# Mutating a nanobody against a Micrococcales helix-turn-helix regulator

The surface covered by the nanobody is a largely helical face of a helix-turn-helix transcriptional regulator from Micrococcales. Small and hydrophobic side chains line one part of it, while arginines, glutamines and a glutamate make the rest polar.

Target sequence: MIMKLSELQSHDATIRERQEDDPEYAAEAERLALAGAVSLAVVRYRAQHNLTQTAFGRMLNWKQPQVARLERGDTVPSLDSLQRLARVGVIEVHIEQQATYVRALAAS

Starting nanobody (VHH): QVQLQESGGGLVQPGGSLRLSCIASGRTSSISVTGWFRQVPGKERTFVSGILWSSGFTYYVNSVKGRFTISRDRAKNTVYLQMNSLKPEDTAVYYCAADTGDDGNLYWGQGTQVTVSS

Folding the sequences together gives this model.
Amino acid sequence: MIMKLSELQSHDATIRERQEDDPEYAAEAERLALAGAVSLAVVRYRAQHNLTQTAFGRMLNWKQPQVARLERGDTVPSLDSLQRLARVGVIEVHIEQQATYVRALAAS
Amino acid sequence: QVQLQESGGGLVQPGGSLRLSCIASGRTSSISVTGWFRQVPGKERTFVSGILWSSGFTYYVNSVKGRFTISRDRAKNTVYLQMNSLKPEDTAVYYCAADTGDDGNLYWGQGTQVTVSS
């Protein structure tokens, strides 16, 4: 559960209460947190560089619907997707014993 | 299309608080992410905080973490930025932005001025 606790605390108290006692629910919350972090990193990057989804997709050899799906943040990105994003400088990917998380890279 | 309108800016003393609002209208069901950016004259617009509409996932840049809180009210199509412990370096025009999956564009509001001065 690497999605930092402070990032989850900004929201649903009811959801937080249930998450704390259910390991399978906690694992799903961690996966969705990764999806959310990637979505925000991409949107932040596109905003900083004034890119449409179509233009950004060309950097990854993706079509606009693939970018839109990634940005919805409701499914965990594949390893291939994470690698493509890291290669173009949108994120760093961190894989540790207890968590997988991403860090958005600042526009250079 | 989506239209965004910011409000809630103003003049405040250091240590004070303000709450910004960003109201979305139009095809709001297609919004996936809403974020706050800020701009100081002569500099590029920089990211402050963002929130996913589906999950409520939030992110903050380090300089505002612990002081600013982003939240959403889906029924009102509104995103808020609660800004506490304001500092002079927080002085900027604050813009909200929304990203939609339908047309692949980012939409921006016109901005609201926040000034932190003693």
């Amino acid at each position: 559960m690497i999605m930092k606790l402070s990032e989850l605390q900004s929201h649903d108290a009811t959801i937080r209460e249930r998450q704390e006692d259910d390991p399978e629910y906690a694992a799903e919350a961690e996966r969705l947190a990764l999806a959310g972090a990637v979505s925000l990193a991409v949107v932040r990057y596109r905003a900083q560089h004034n890119l449409t989804q179509t233009a950004f997709g060309r950097m990854l050899n993706w079509k606009q619907p693939q970018v839109a799906r990634l940005e919805r943040g409701d499914t965990v990105p594949s390893l291939d997707s994470l690698q493509r994003l890291a290669r173009v400088g949108v994120i760093e990917v961190h894989i540790e014993q207890q968590a997988t998380y991403v860090r958005a890279l600042a526009a250079s | 299309q989506v239209q965004l309108q910011e409000s809630g800016g103003g003049l405040v003393q250091p240590g004070g608080s303000l709450r910004l609002s960003c109201i979305a209208s139009g095809r709001t069901s297609s919004i996936s992410v809403t974020g706050w950016f800020r701009q100081v004259p002569g500099k590029e617009r920089t990211f402050v905080s963002g929130i996913l509409w589906s999950s409520g996932f939030t992110y903050y840049v380090n300089s505002v973490k612990g002081r600013f809180t982003i939240s959403r009210d889906r029924a009102k199509n509104t995103v808020y930025l609660q800004m506490n412990s304001l500092k002079p370096e927080d002085t900027a025009v604050y813009y909200c932005a929304a990203d939609t999956g339908d047309d692949g564009n980012l939409y921006w509001g016109q901005g609201t001025q926040v000034t932190v001065s003693s």

Every structure and binding outcome described here comes from computational prediction, and none from experiment. Residues are numbered sequentially along each chain, without an antibody numbering scheme.

In the starting model, the binder's CDR2 lies against the target's Ala33 to Leu40 stretch and the turn at Arg72 and Gly73. CDR3 meets target Arg46, Gln53 and Gln64, and framework aromatics rest on target Arg44 and Ala47. Each variant is made from, and compared with, the best design so far, called the current lead.

## Ser54Leu

Ser54, in the binder's CDR2, hydrogen-bonds to the backbone of target Arg72. Replacing it with leucine leaves computed binding about the same, and the starting design remains the current lead. Leu54 makes no steady contact with the target, which suggests that the lost bond contributes little, perhaps because water serves that backbone equally well.

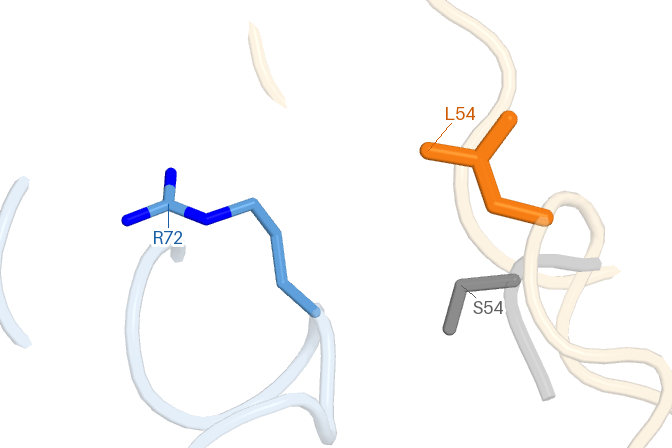
Ser54Leu beside target Arg72, with the old side chain in gray, the new one in orange and target residues in blue. Only one of the repeated predictions is pictured each time, with dashes for its possible hydrogen bonds; some don't hold up in repeat predictions, and the text doesn't count them.

## Ser32Tyr and Phe57Pro

This variant changes Ser32 in CDR1, which only grazes target Glu71, and Phe57 in CDR2, which lies across target Ala33, Gly36, Ala37 and Leu40. It is predicted to bind far worse and is discarded.

Tyr32 packs against and hydrogen-bonds to target Arg72, but Pro57 has no lasting contact. The pose shifts, separating binder Leu52 from target Ser39 and breaking the bond from binder Gly101 to target Gln64. Loss of the phenyl ring is a plausible cause, although the two mutations cannot be judged separately.

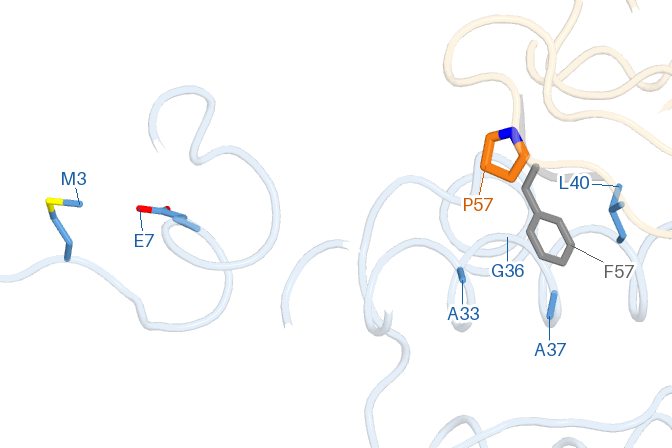
Phe57Pro, with target residues including Ala33, Gly36, Ala37 and Leu40.

## Ile51Leu and Asn105Tyr

Ile51 in CDR2 brushes target Leu40, and Asn105 in CDR3 lightly touches target Arg46 and Thr52. With both mutations, the modelled interaction gets stronger, and the variant becomes the current lead.

Leu51 remains as marginal as its predecessor, whereas Tyr105 packs on target Thr52. A ring can cover more of the threonine than asparagine does, but the gain belongs to the pair and cannot be assigned to that contact.

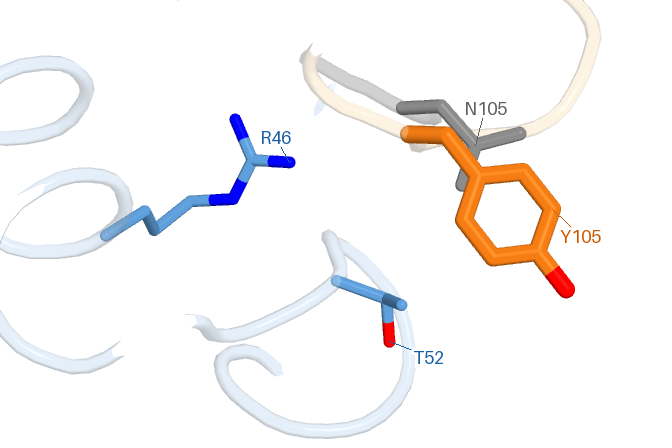
Asn105Tyr next to target Arg46 and Thr52.

## Phe57Trp and Thr100Leu

In the current lead, binder Phe57 touches target Met3 as well as the Ala33 to Leu40 patch, and Thr100 in CDR3 just reaches target Gln53. Introducing tryptophan and leucine, respectively, is predicted to impair binding, so neither is kept.

Trp57 still covers the patch but loses Met3, and Leu100 makes no closer contact than threonine. The backbone hydrogen bond from binder Gly101 to target Gln64 disappears. Either the larger ring or a disturbance of CDR3 could be responsible.

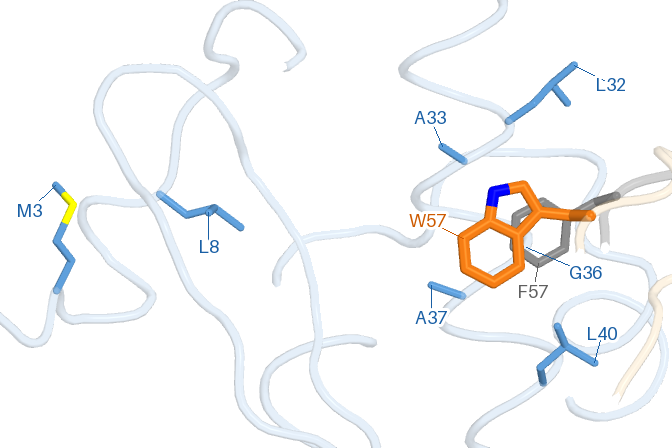
Phe57Trp among target Met3, Ala33, Gly36, Ala37 and Leu40.

## Phe57Asp and Gly104Leu

Here the binder's Phe57, on its nonpolar patch, becomes aspartate. Gly104 in CDR3, whose backbone hydrogen-bonds to target Arg46 and to the backbone of target Gln53, becomes leucine. Computed binding goes down sharply, and the current lead stands.

The pose moves, Asp57 holds no steady contact, and Leu104 merely skims target Arg46, Thr52 and Gln53. Both changes are suspect: a carboxylate is costly to bury against nonpolar groups, and a side chain at 104 may prevent the close backbone approach that glycine allows.

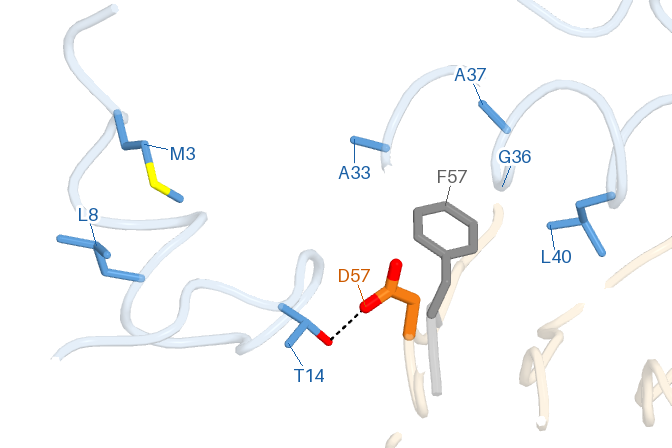
Phe57Asp, with target Met3, Ala33, Gly36, Ala37 and Leu40 among the residues drawn.

## Leu52Phe

The binder's Leu52, in CDR2, packs against target Ser39 and Gly73. The phenylalanine variant is far inferior by the score and is rejected. It cannot be placed confidently on the target, so its contacts are unknown. Because leucine sits against such small residues, close to the target's backbone, there may be no room for a rigid ring.

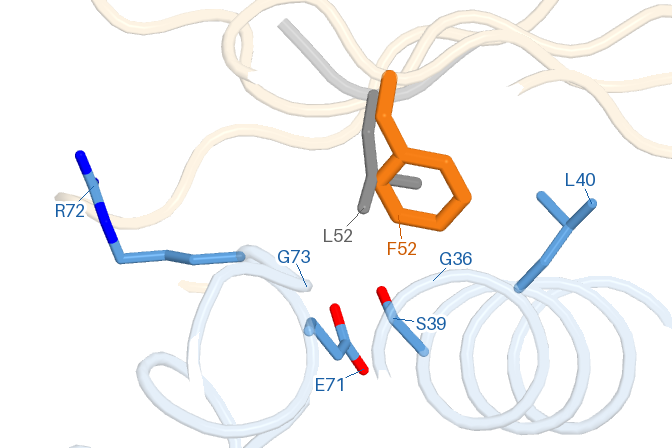
Leu52Phe near target Gly36, Ser39, Leu40 and Gly73.

## Phe57Arg and Leu106Arg

Arginine replaces both binder Phe57, over the Ala33 to Leu40 patch, and Leu106 in CDR3, which rests on target Arg46 and Ala47. The variant is predicted to bind much worse and is not carried forward.

No reliable pose emerges. Both mutations put charge in place of hydrophobic packing, and Arg106 could also be repelled by target Arg46, but their shares of the loss are unresolved.

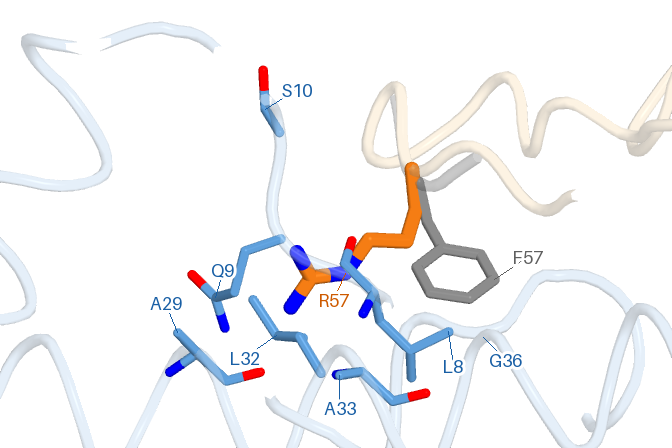
Phe57Arg laid onto the earlier design's pose, with target residues including Leu32, Ala33 and Gly36.

## Asp99Tyr

Asp99 in CDR3 packs on target Val43 and forms a salt bridge with target Arg46, while lying near the like charge of target Glu71. With tyrosine here, the modelled interaction gets far weaker, and aspartate is retained.

The model finds no trustworthy arrangement for this complex. Tyrosine would relieve the repulsion from Glu71, but it also removes the salt bridge and adds bulk, and those costs appear to dominate.

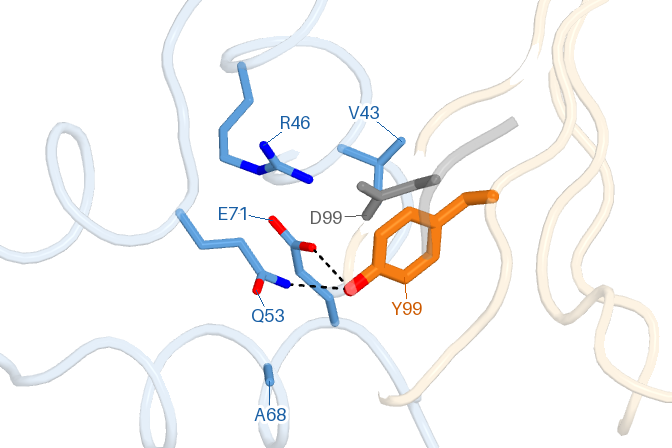
Asp99Tyr with target Val43, Arg46, Gln53, Ala68 and Glu71.

## Tyr105Gln

Binder Tyr105, which packs on target Thr52, is changed to glutamine. Predicted binding is essentially unchanged, and the current lead keeps its tyrosine. Gln105 touches target Arg46 and Thr52 only lightly, much as the original asparagine did. The ring therefore seems dispensable, which cautions against crediting it for the earlier gain from Ile51Leu and Asn105Tyr.

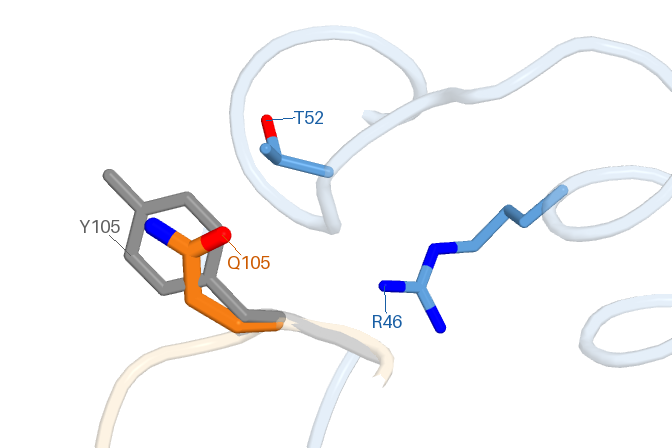
Tyr105Gln beside target Arg46 and Thr52.

## Ser32Gln

In the current lead, binder Ser32 has no steady contact with the target. Mutating it to glutamine is predicted to improve binding, and this variant takes over as the current lead.

Gln32 hydrogen-bonds to the backbone of target Ala68 and packs along target Arg72. Elsewhere, binder Leu52 gains target Gly36, while binder Val33 loses target Leu40. The longer side chain probably spans a gap that serine cannot, bringing an amide to a polar backbone group.

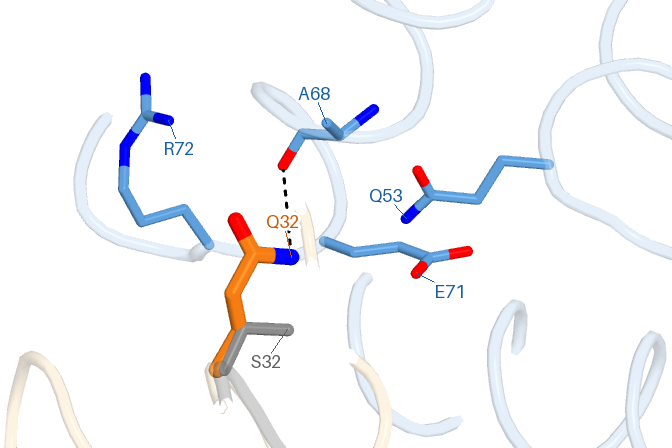
Ser32Gln with target Gln53, Ala68, Glu71 and Arg72.

## Phe57Thr

Binder Phe57 now contacts target Leu8 along with Ala33, Gly36, Ala37 and Leu40. When it alone is mutated to threonine, computed binding goes down steeply, and the variant is dropped.

Thr57 reaches only Gly36. Binder Gln32 also loses its bond to target Ala68, and binder Leu52 comes away from target Gly36 and Ser39. This single mutation suggests that the ring both covers the flat surface left by glycine and alanines and steadies neighbouring contacts.

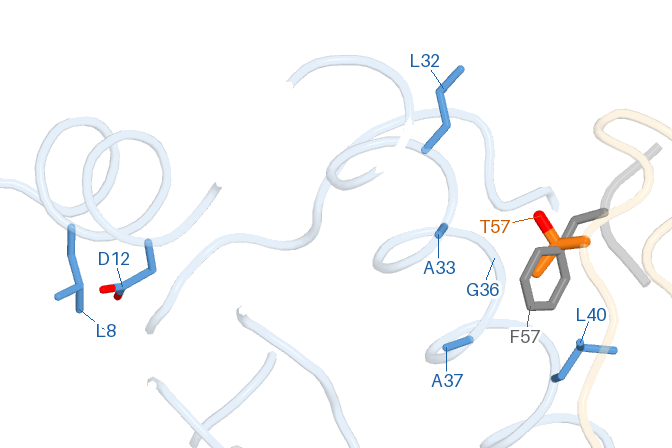
Phe57Thr facing target Leu8, Ala33, Gly36, Ala37 and Leu40.

## Asp99Tyr with Gln32 in place

Tyrosine is again substituted for binder Asp99, which still lies on target Val43, paired with Arg46 and close to Glu71. The variant is predicted to bind far worse, leaving the current lead as it is. As before, the pose is too uncertain to interpret. Gln32 does not appear to compensate for exchanging the compact acid for a bulky neutral ring.

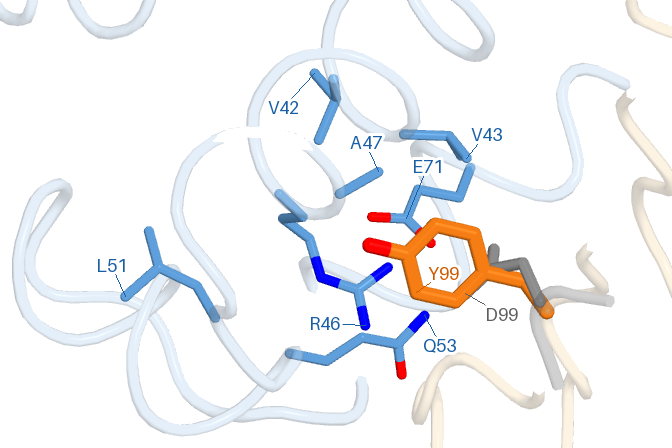
Asp99Tyr laid onto the earlier design's pose, near target Val43, Arg46, Gln53 and Glu71.

## Phe57Trp and Gly104Pro

Tryptophan replaces binder Phe57 on target Leu8 and the Ala33 to Leu40 patch, and proline replaces Gly104, whose backbone bonds to target Arg46 and Gln53. The modelled interaction gets much weaker, and both mutations are set aside.

In a shifted pose, Trp57 lies on target Ala29, Ala33 and Gly36, away from Ala37 and Leu40. Pro104 keeps the bond to Gln53 but not to Arg46, and binder Gly101 loses target Gln64. That last loss occurs in both tryptophan variants, but each also alters CDR3, so the cause stays ambiguous.

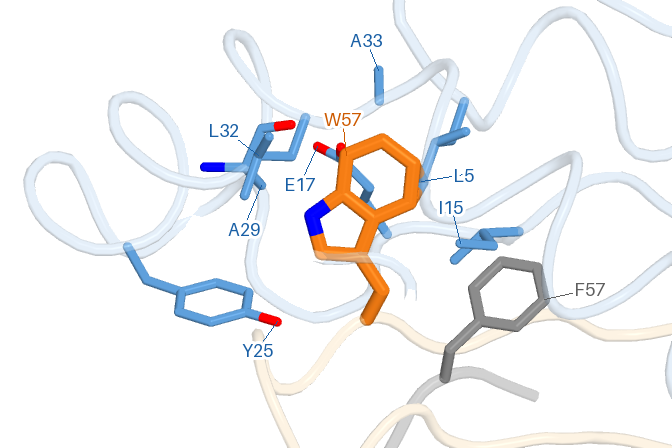
Phe57Trp with target residues including Tyr25, Ala29, Leu32 and Ala33.

## Tyr59Gln

Tyr59 in CDR2 packs on target Met3 and Leu40. With glutamine in its place, computed binding goes up, making this variant the current lead.

Gln59 gives up Met3, keeps Leu40 and adds a hydrogen bond to target Arg44. Glutamine seems suited to this boundary between nonpolar and charged surface, since its methylenes can rest on leucine while its amide oxygen accepts a bond from arginine.

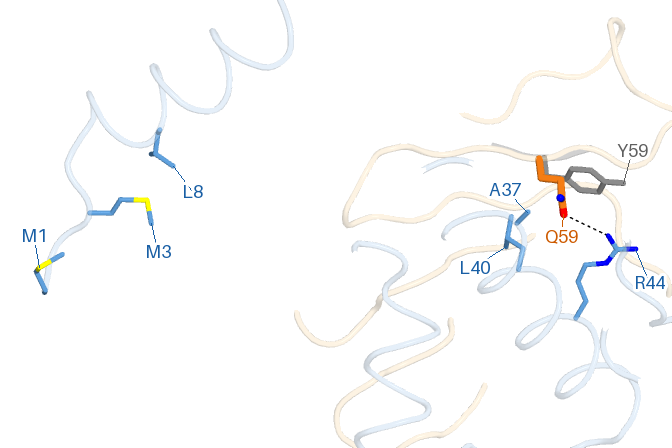
Tyr59Gln near target Met3, Leu40 and Arg44.

## Tyr105Phe

This mutation removes the hydroxyl from binder Tyr105, whose side chain lies on target Thr52. The variant is roughly equivalent by the score and is not adopted. Phe105 packs on the same threonine, so the hydroxyl appears unnecessary. Together with the glutamine result, this points to a tolerant position.

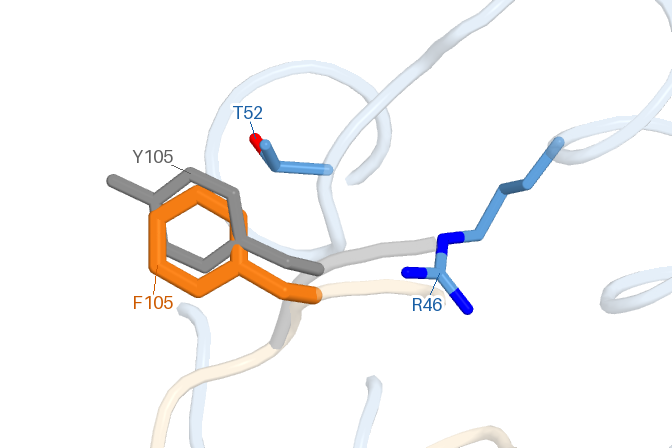
Tyr105Phe next to target Arg46 and Thr52.

## Phe57Tyr

A hydroxyl is added to binder Phe57, which covers target Ala33, Gly36, Ala37 and Leu40. Computed binding holds about level, and phenylalanine stays. Tyr57 packs on the same residues, consistent with the patch favoring a ring of this size and being indifferent to the hydroxyl.

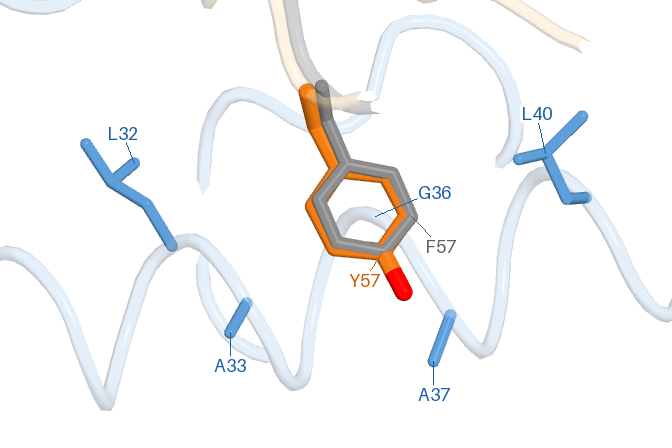
Phe57Tyr over target Leu32, Ala33, Gly36, Ala37 and Leu40.

## The final design and the preferences of the target

The best design overall carries Ser32Gln, Ile51Leu, Tyr59Gln and Asn105Tyr. It is predicted to bind far better than the starting nanobody, and its interface is modelled with confidence.

Final nanobody: QVQLQESGGGLVQPGGSLRLSCIASGRTSSIQVTGWFRQVPGKERTFVSGLLWSSGFTQYVNSVKGRFTISRDRAKNTVYLQMNSLKPEDTAVYYCAADTGDDGYLYWGQGTQVTVSS

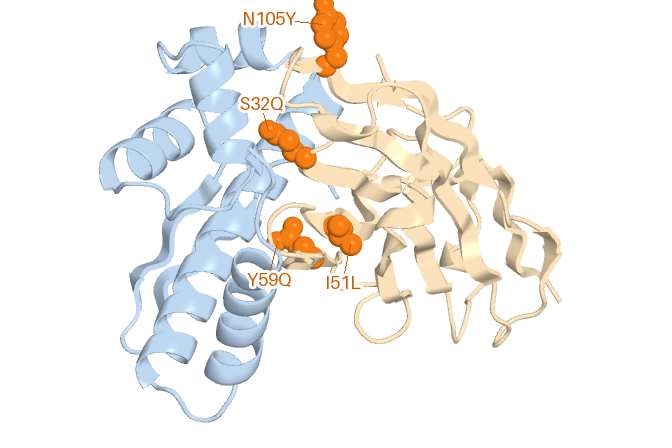
The whole final complex, with the target in pale blue, the binder in pale orange and side chains that differ from the start as orange spheres.

The predictions favor phenylalanine or tyrosine at binder position 57, over target Ala33, Gly36, Ala37 and Leu40, with leucine at 52 against target Ser39 and Gly73. In CDR3 they favor aspartate at 99, paired with target Arg46. Gly104 and Leu106 are sensible to retain for their backbone bonds and hydrophobic packing, although neither is tested alone. Binder Val33, Phe37, Phe47 and Trp108 supply further, untested packing on target Val43, Arg44 and Ala47.

Around this core, the predictions favor glutamines that combine packing with hydrogen bonding, at binder 32 toward target Ala68 and Arg72, and at 59 toward target Leu40 and Arg44. Leu51 and Tyr105 are favored as a pair, while positions 54 and 105 accept the alternatives tried.

The clearest predicted penalties come from threonine at 57, phenylalanine at 52 and tyrosine at 99. Proline, charged residues and tryptophan at 57 are also disfavored, on the weaker evidence of paired mutations.